The site on this histidine kinase poses a problem of mixed chemistry: nonpolar patches lie among charged side chains and exposed backbone groups. A binder must cover the former while replacing the hydrogen bonds that the polar groups would otherwise make with water.

Target sequence: MLDAPQRDSEPLSALEEVLGTAVSEMVSAALEYAPQVDEVLIYFSNENGTRTADVAYVQNGTLLTKDHVEAPDTSSAMKRALLKFIVSQVGRIQASVDSAHPIPTAGRIRYAVATRSVDMDLTPTPELTDYQVSPSDKFQEWLQQVAP

Starting minibinder sequence: SSIRERLEKLIKIVKEMEEALEKGDTEKLEKLLEEYIKEFLKGDPNSPVDMLDLTDEEFEVIKKFYEKLEKKNPEISKKYRSLFKTPIDQIEN

Predicted complex (target, then binder):
Amino acid sequence: MLDAPQRDSEPLSALEEVLGTAVSEMVSAALEYAPQVDEVLIYFSNENGTRTADVAYVQNGTLLTKDHVEAPDTSSAMKRALLKFIVSQVGRIQASVDSAHPIPTAGRIRYAVATRSVDMDLTPTPELTDYQVSPSDKFQEWLQQVAP
Amino acid sequence: SSIRERLEKLIKIVKEMEEALEKGDTEKLEKLLEEYIKEFLKGDPNSPVDMLDLTDEEFEVIKKFYEKLEKKNPEISKKYRSLFKTPIDQIEN
Repeated sequence: MLDAPQRDSEPLSALEEVLGTAVSEMVSAALEYAPQVDEVLIYFSNENGTRTADVAYVQNGTLLTKDHVEAPDTSSAMKRALLKFIVSQVGRIQASVDSAHPIPTAGRIRYAVATRSVDMDLTPTPELTDYQVSPSDKFQEWLQQVAP
Repeated sequence: SSIRERLEKLIKIVKEMEEALEKGDTEKLEKLLEEYIKEFLKGDPNSPVDMLDLTDEEFEVIKKFYEKLEKKNPEISKKYRSLFKTPIDQIEN
């Protein structure tokens, strides 16, 4: 009876470690882009032969896009570099899974700076069942659901 | 083929789609959209096409095509908006 609980005390799996590292890197990059924020919101999509990502922030209680957040450099080059880096971390997760652990088709990550807490919702279910719904539509939908 | 080569091929198809759109050749436009989608689907699952690797010049090609598509053929634009809208929004928002 106790043998199963003893297995539960073992170290995190290689997948769990890669996932935790990738999410930490995504959050770290988002905070480098906008260092003075209350929360970071990260969306990624891995569906229809492409990967995408976007970020938003809560800054002084207001939900803001990466273009509108007060940050040192919100140029197109910096936005592209941030999102490329986040997409690269999705690639890291993909490289670590086998067929027994399907890669998420979408992820929604919230990081609260004050509490250092991460809330993560990963889904393997396709969300873009035809080409009419874009990943940016799903991002905006999520932002509307979580808006203060 | 490399991610760079795949992106170059995708941009070539967009330029051909723009020509078809300007001529009002809807049959060719839809055929080129099928080719465009097939090129996305050829991607390695571990290395899918990443539109964030577009150069600024290539990004403008996509943006100009999509703006023309929205104006000249809103039905096709709506049907395939996922292929073009997100890379534009990622940079502009």

All structures and outcomes here come from computation, not from measurement. Each candidate is made from the template, the best design so far, and compared with it. Residues belong to the binder unless marked as the target's.

## Candidate 1

Compared with the template, does the Y80F+E92D version bind better?

Prediction: No, modelled binding declines, so the template stays. In helix 5, Y80 rests against target Y131, whereas F80 only grazes it. The shorter D92 loses faint contact with target D67 and K79, and its neighbours lose backbone hydrogen bonds to target K79 and T65. Either edit could be responsible.

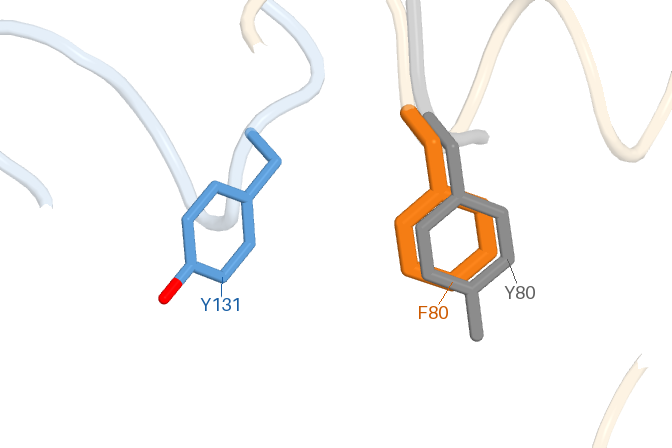
Y80F beside target Y131, with the old side chain gray, the new one orange and the target blue. Only one of the repeated predictions is pictured each time, with dashes for its possible hydrogen bonds; the text follows the consensus of the predictions, so the two can differ.

## Candidate 2

What is P48S likely to do to binding?

Prediction: Likely enhance it, and the edit is kept. In helix 3, serine makes less contact with target T50 and R51 than proline does. However, P45 now pairs backbone to backbone with target R51, and V49 reaches target K84, although T86 loses some contacts. Removing proline's rigid ring may let this segment settle against the target strand.

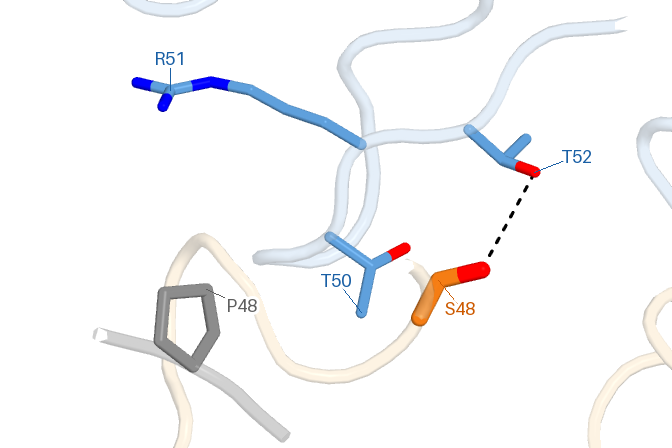
P48S near target T50, R51 and T52, with the old binder laid onto the new pose.

## Candidate 3

Is L52Y expected to increase affinity?

Prediction: No change is expected, and leucine stays. Both side chains lie against target L83 and K84 from helix 3. Y52 adds packing and a backbone hydrogen bond to target R80, but V49, R81 and I91 lose packing, which may cancel the gain.

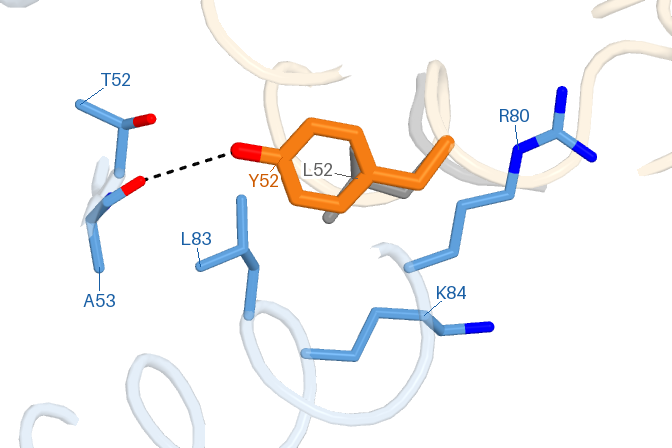
L52Y with target R80, L83 and K84.

## Candidate 4

How does S48E+T86E compare with the template?

Prediction: It probably underperforms by a wide margin and is dropped. E48 only brushes target R51. In helix 5, E86 keeps threonine's contact with target P135 and adds hydrogen bonds to target S134 and S136, but L54 loses its backbone bond to target R80. Stripping water from the new carboxylates may cost more than the added bonds repay.

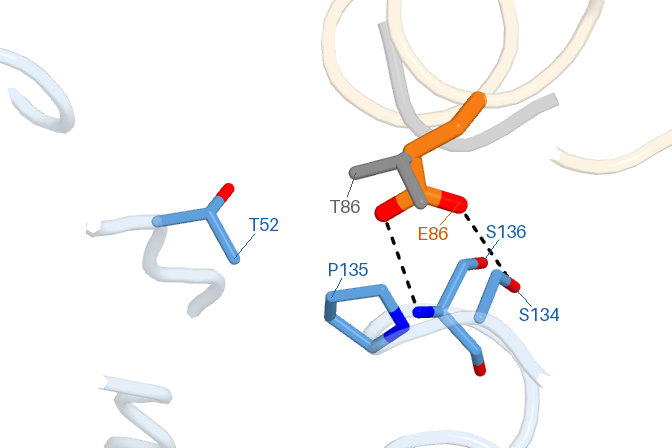
T86E with target S134, P135 and S136.

## Candidate 5

Does the S48A version improve on the template's binding?

Prediction: Yes, computed binding improves, and A48 is carried forward. Like serine, alanine only skims target T50, R51 and T52, so the contacts do not explain the gain. Alanine's greater preference for helices is one possible reason.

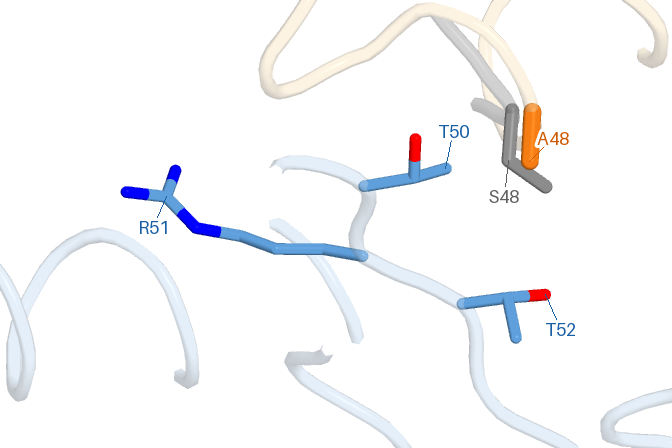
S48A beside target T50, R51 and T52.

## Candidate 6

What is D89H+I91L likely to do to binding?

Prediction: Likely nothing, so neither helix 5 edit is kept. H89 still touches target S136 but lacks aspartate's hydrogen bond. L91 retains the backbone bond to target K79 while losing contact with target R80. These side-chain contacts appear dispensable in this setting.

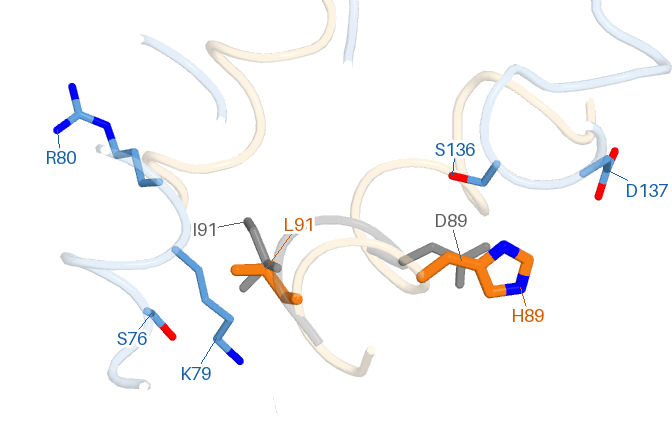
D89H+I91L with target K79, R80 and S136.

## Candidate 7

Is D44G+Q90M expected to increase affinity?

Prediction: Yes, an increase is expected, and both edits enter the template. Loop residue 44 gives up its side-chain hydrogen bond to target T50, and the backbones of P45, S47 and A48 now bond to that threonine. Glycine may give the loop room to wrap around it. In helix 5, M90 trades glutamine's hydrogen bonds to target T52 and A53 for packing against target T52. The two effects cannot be separated.

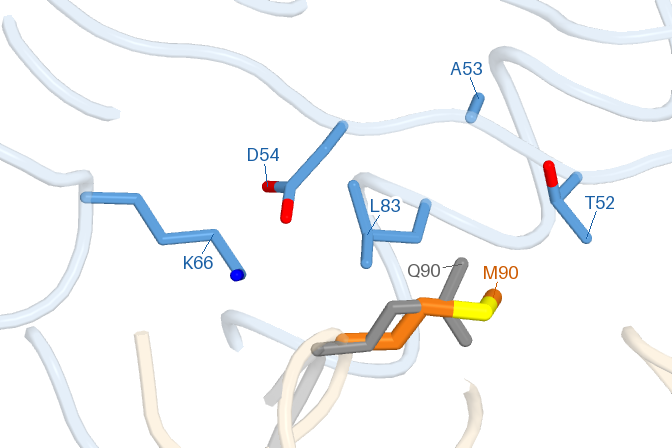
Q90M among target T52, A53, K66 and L83.

## Candidate 8

How does V49I+M90Q fare against the template?

Prediction: It probably outperforms the template and so replaces it. In helix 3, valine contacts target V87, while the larger isoleucine also reaches target L83 and K84. Restored Q90 regains its hydrogen bonds to target T52 and the backbone of target A53, and G44 gains one to target T50. Broader nonpolar coverage, better polar pairing or both may help.

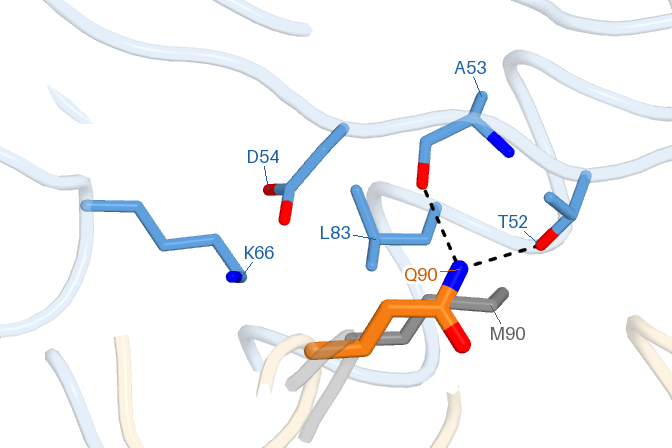
M90Q among target T52, A53, K66 and L83.

## Candidate 9

Does the Y80A+I91L version bind better than the template?

Prediction: No, predicted binding is on a par, and the template stands. Y80 now has only marginal contact with target Y131, as does A80, so the ring seems to contribute little here. L91 preserves isoleucine's backbone bond to target K79 and its packing against target R80.

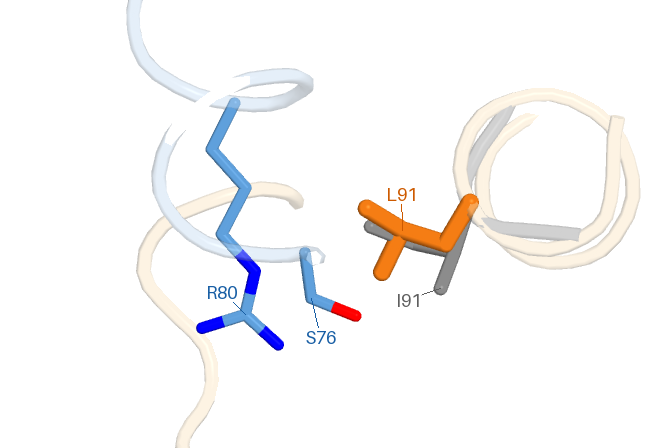
I91L near target S76 and R80.

## Candidate 10

What is I49T+S82D likely to do to binding?

Prediction: Likely diminish it, so both edits are discarded. T49 gains a hydrogen bond to the backbone of target R51 but loses target L83. In helix 5, D82 keeps the backbone pairing with target Y131 but loses serine's additional bond to it. Both edits raise polarity beside nonpolar target groups, a plausible penalty.

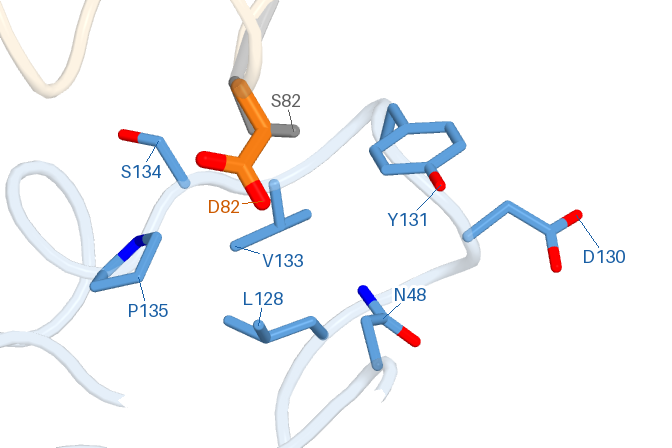
S82D with target D130, Y131, S134 and P135.

## Candidate 11

Is L41Q+L54I+S82M expected to raise affinity?

Prediction: Yes, a rise is expected, and all three edits are kept. In helix 2, Q41 hydrogen-bonds to target Y131, which leucine hardly reaches. M82 gives up serine's extra bond but extends its packing from target Y131 and S134 to target P135, whose ring suits a nonpolar partner. Loop residue I54 keeps the backbone bond to target R80. No single edit can take the credit.

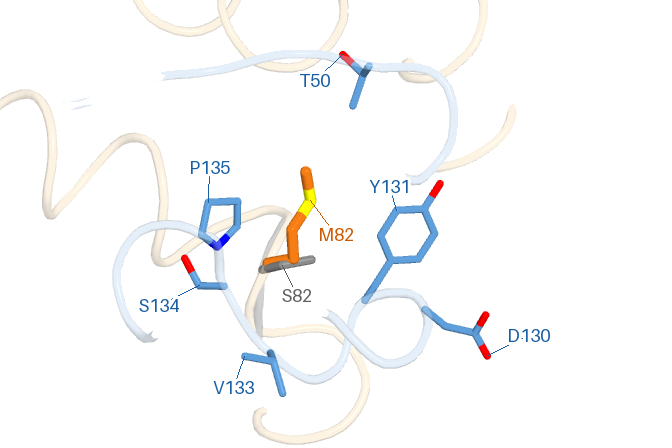
S82M with target Y131, S134 and P135.

## Candidate 12

How does T86V+D89E compare with the template?

Prediction: It probably falls far short and is set aside. Valine lacks threonine's hydroxyl, so it loses the hydrogen bond to target S134, and it scarcely meets target P135. The longer E89 bonds to target S134 instead of target S136 and approaches target D137, where like charges may repel. Elsewhere, I37 and Q41 lose their hold on target Y131.

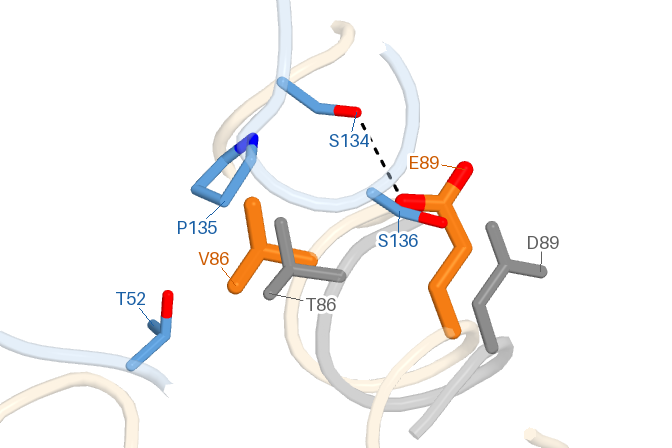
T86V+D89E near target S134, P135 and S136.

## Candidate 13

Does the G44Y+I91D+E92R version have improved binding?

Prediction: No, modelled binding declines sharply, and the template is retained. The binder shifts position. Y44 lies against target G49, and the backbone bonds from residues 44, 45, 47 and 48 to target T50 vanish, perhaps because the loop cannot accommodate a ring. D91 leaves target K79 and R80 for a salt bridge with target K66, close to the like charge of target D67. R92 finds no lasting partner. Any of these edits may contribute.

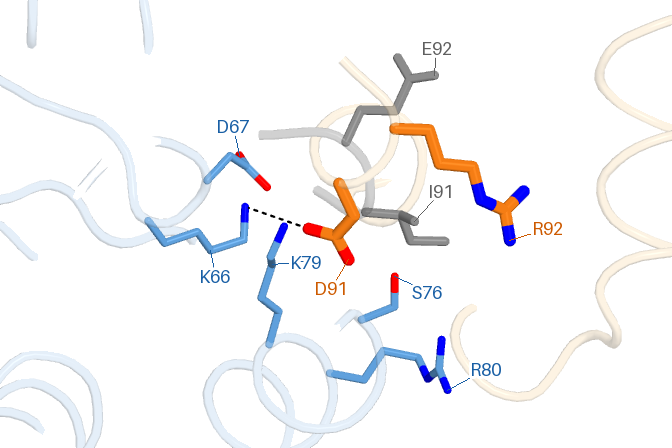
I91D+E92R with target K66, D67, K79 and R80.

## Candidate 14

What is L52Y+N93R likely to do to binding?

Prediction: Likely diminish it greatly, so neither edit is kept. Y52 touches target L83 and K84 but loses the packing and backbone bond that leucine now makes with target R80. Terminal R93 gains a hydrogen bond to target Q140 and loses one to target T65. The neutral result for L52Y alone casts suspicion on N93R, but the template has changed since that test.

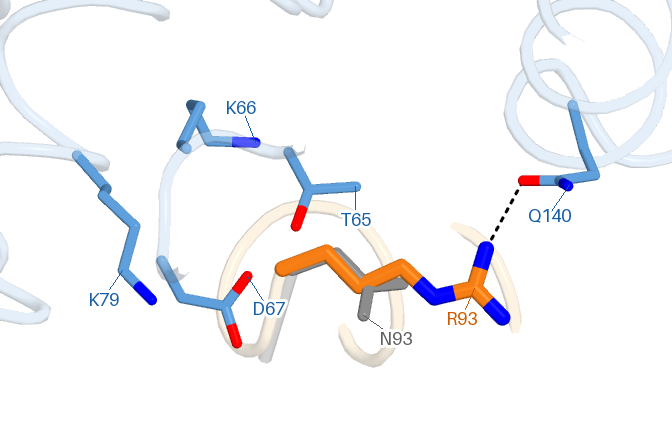
N93R with target T65, K66, D67 and Q140.

## Candidate 15

Is A48S+R81K expected to increase affinity?

Prediction: No change is expected, and the template remains. S48 makes the same contacts with target T50 as alanine. In helix 5, K81 preserves arginine's backbone pairing with target Y131 and its salt bridge to target D137, which K85 now joins. Either positive side chain seems adequate.

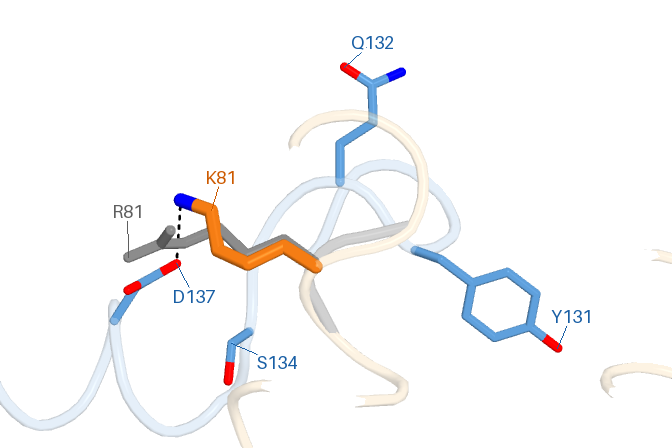
R81K beside target Y131 and D137.

## What the target wants

The best design overall is candidate 11, which carries L41Q+D44G+P48A+V49I+L54I+S82M. It is predicted to bind far better than the starting design, and its interface is modelled with confidence.

Final sequence: SSIRERLEKLIKIVKEMEEALEKGDTEKLEKLLEEYIKEFQKGGPNSAIDMLDITDEEFEVIKKFYEKLEKKNPEISKKYRMLFKTPIDQIEN

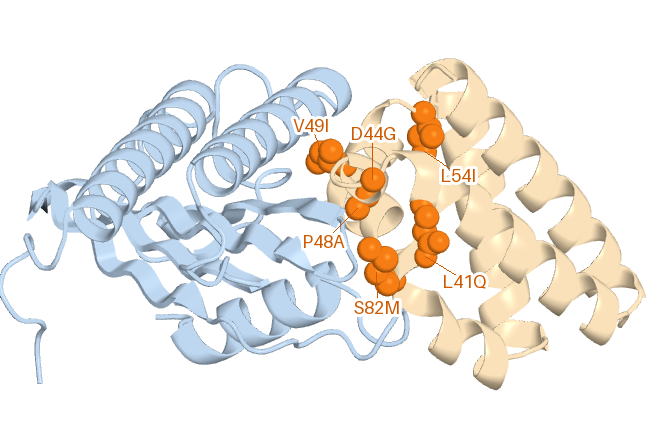
The final complex, with the target pale blue, the binder pale orange and side chains that differ from the start as orange spheres.

Around target T50, the predictions favor a close backbone fit, with glycine at 44 and alanine or serine at 48. Along the target helix, they favor nonpolar I49 and L52 against target L83, with D53 and D56 forming salt bridges to target K84 and R80, respectively.

Target Y131 is held by I37 and L83 through packing, by Q41 through a hydrogen bond, and by the backbone at 81 and 82. The favored side chains nearby are a positive one at 81 for target D137, a nonpolar one at 82 for target P135, and a small hydroxyl-bearing one at 86 for target S134. At the binder's tail, the amide of Q90 bonds to target T52 and A53, while the backbone of N93 anchors the loop from target T65 to D67.

The predictions argue against proline at 48. More tentatively, because these edits come in combinations, they disfavor bulk at 44, polarity at 49, new acids at 48, 82, 86 or 91, valine at 86, a longer acid at 89 and arginine at 93. They give little reward for a new hydrogen bond or salt bridge when existing backbone bonds are lost along the way.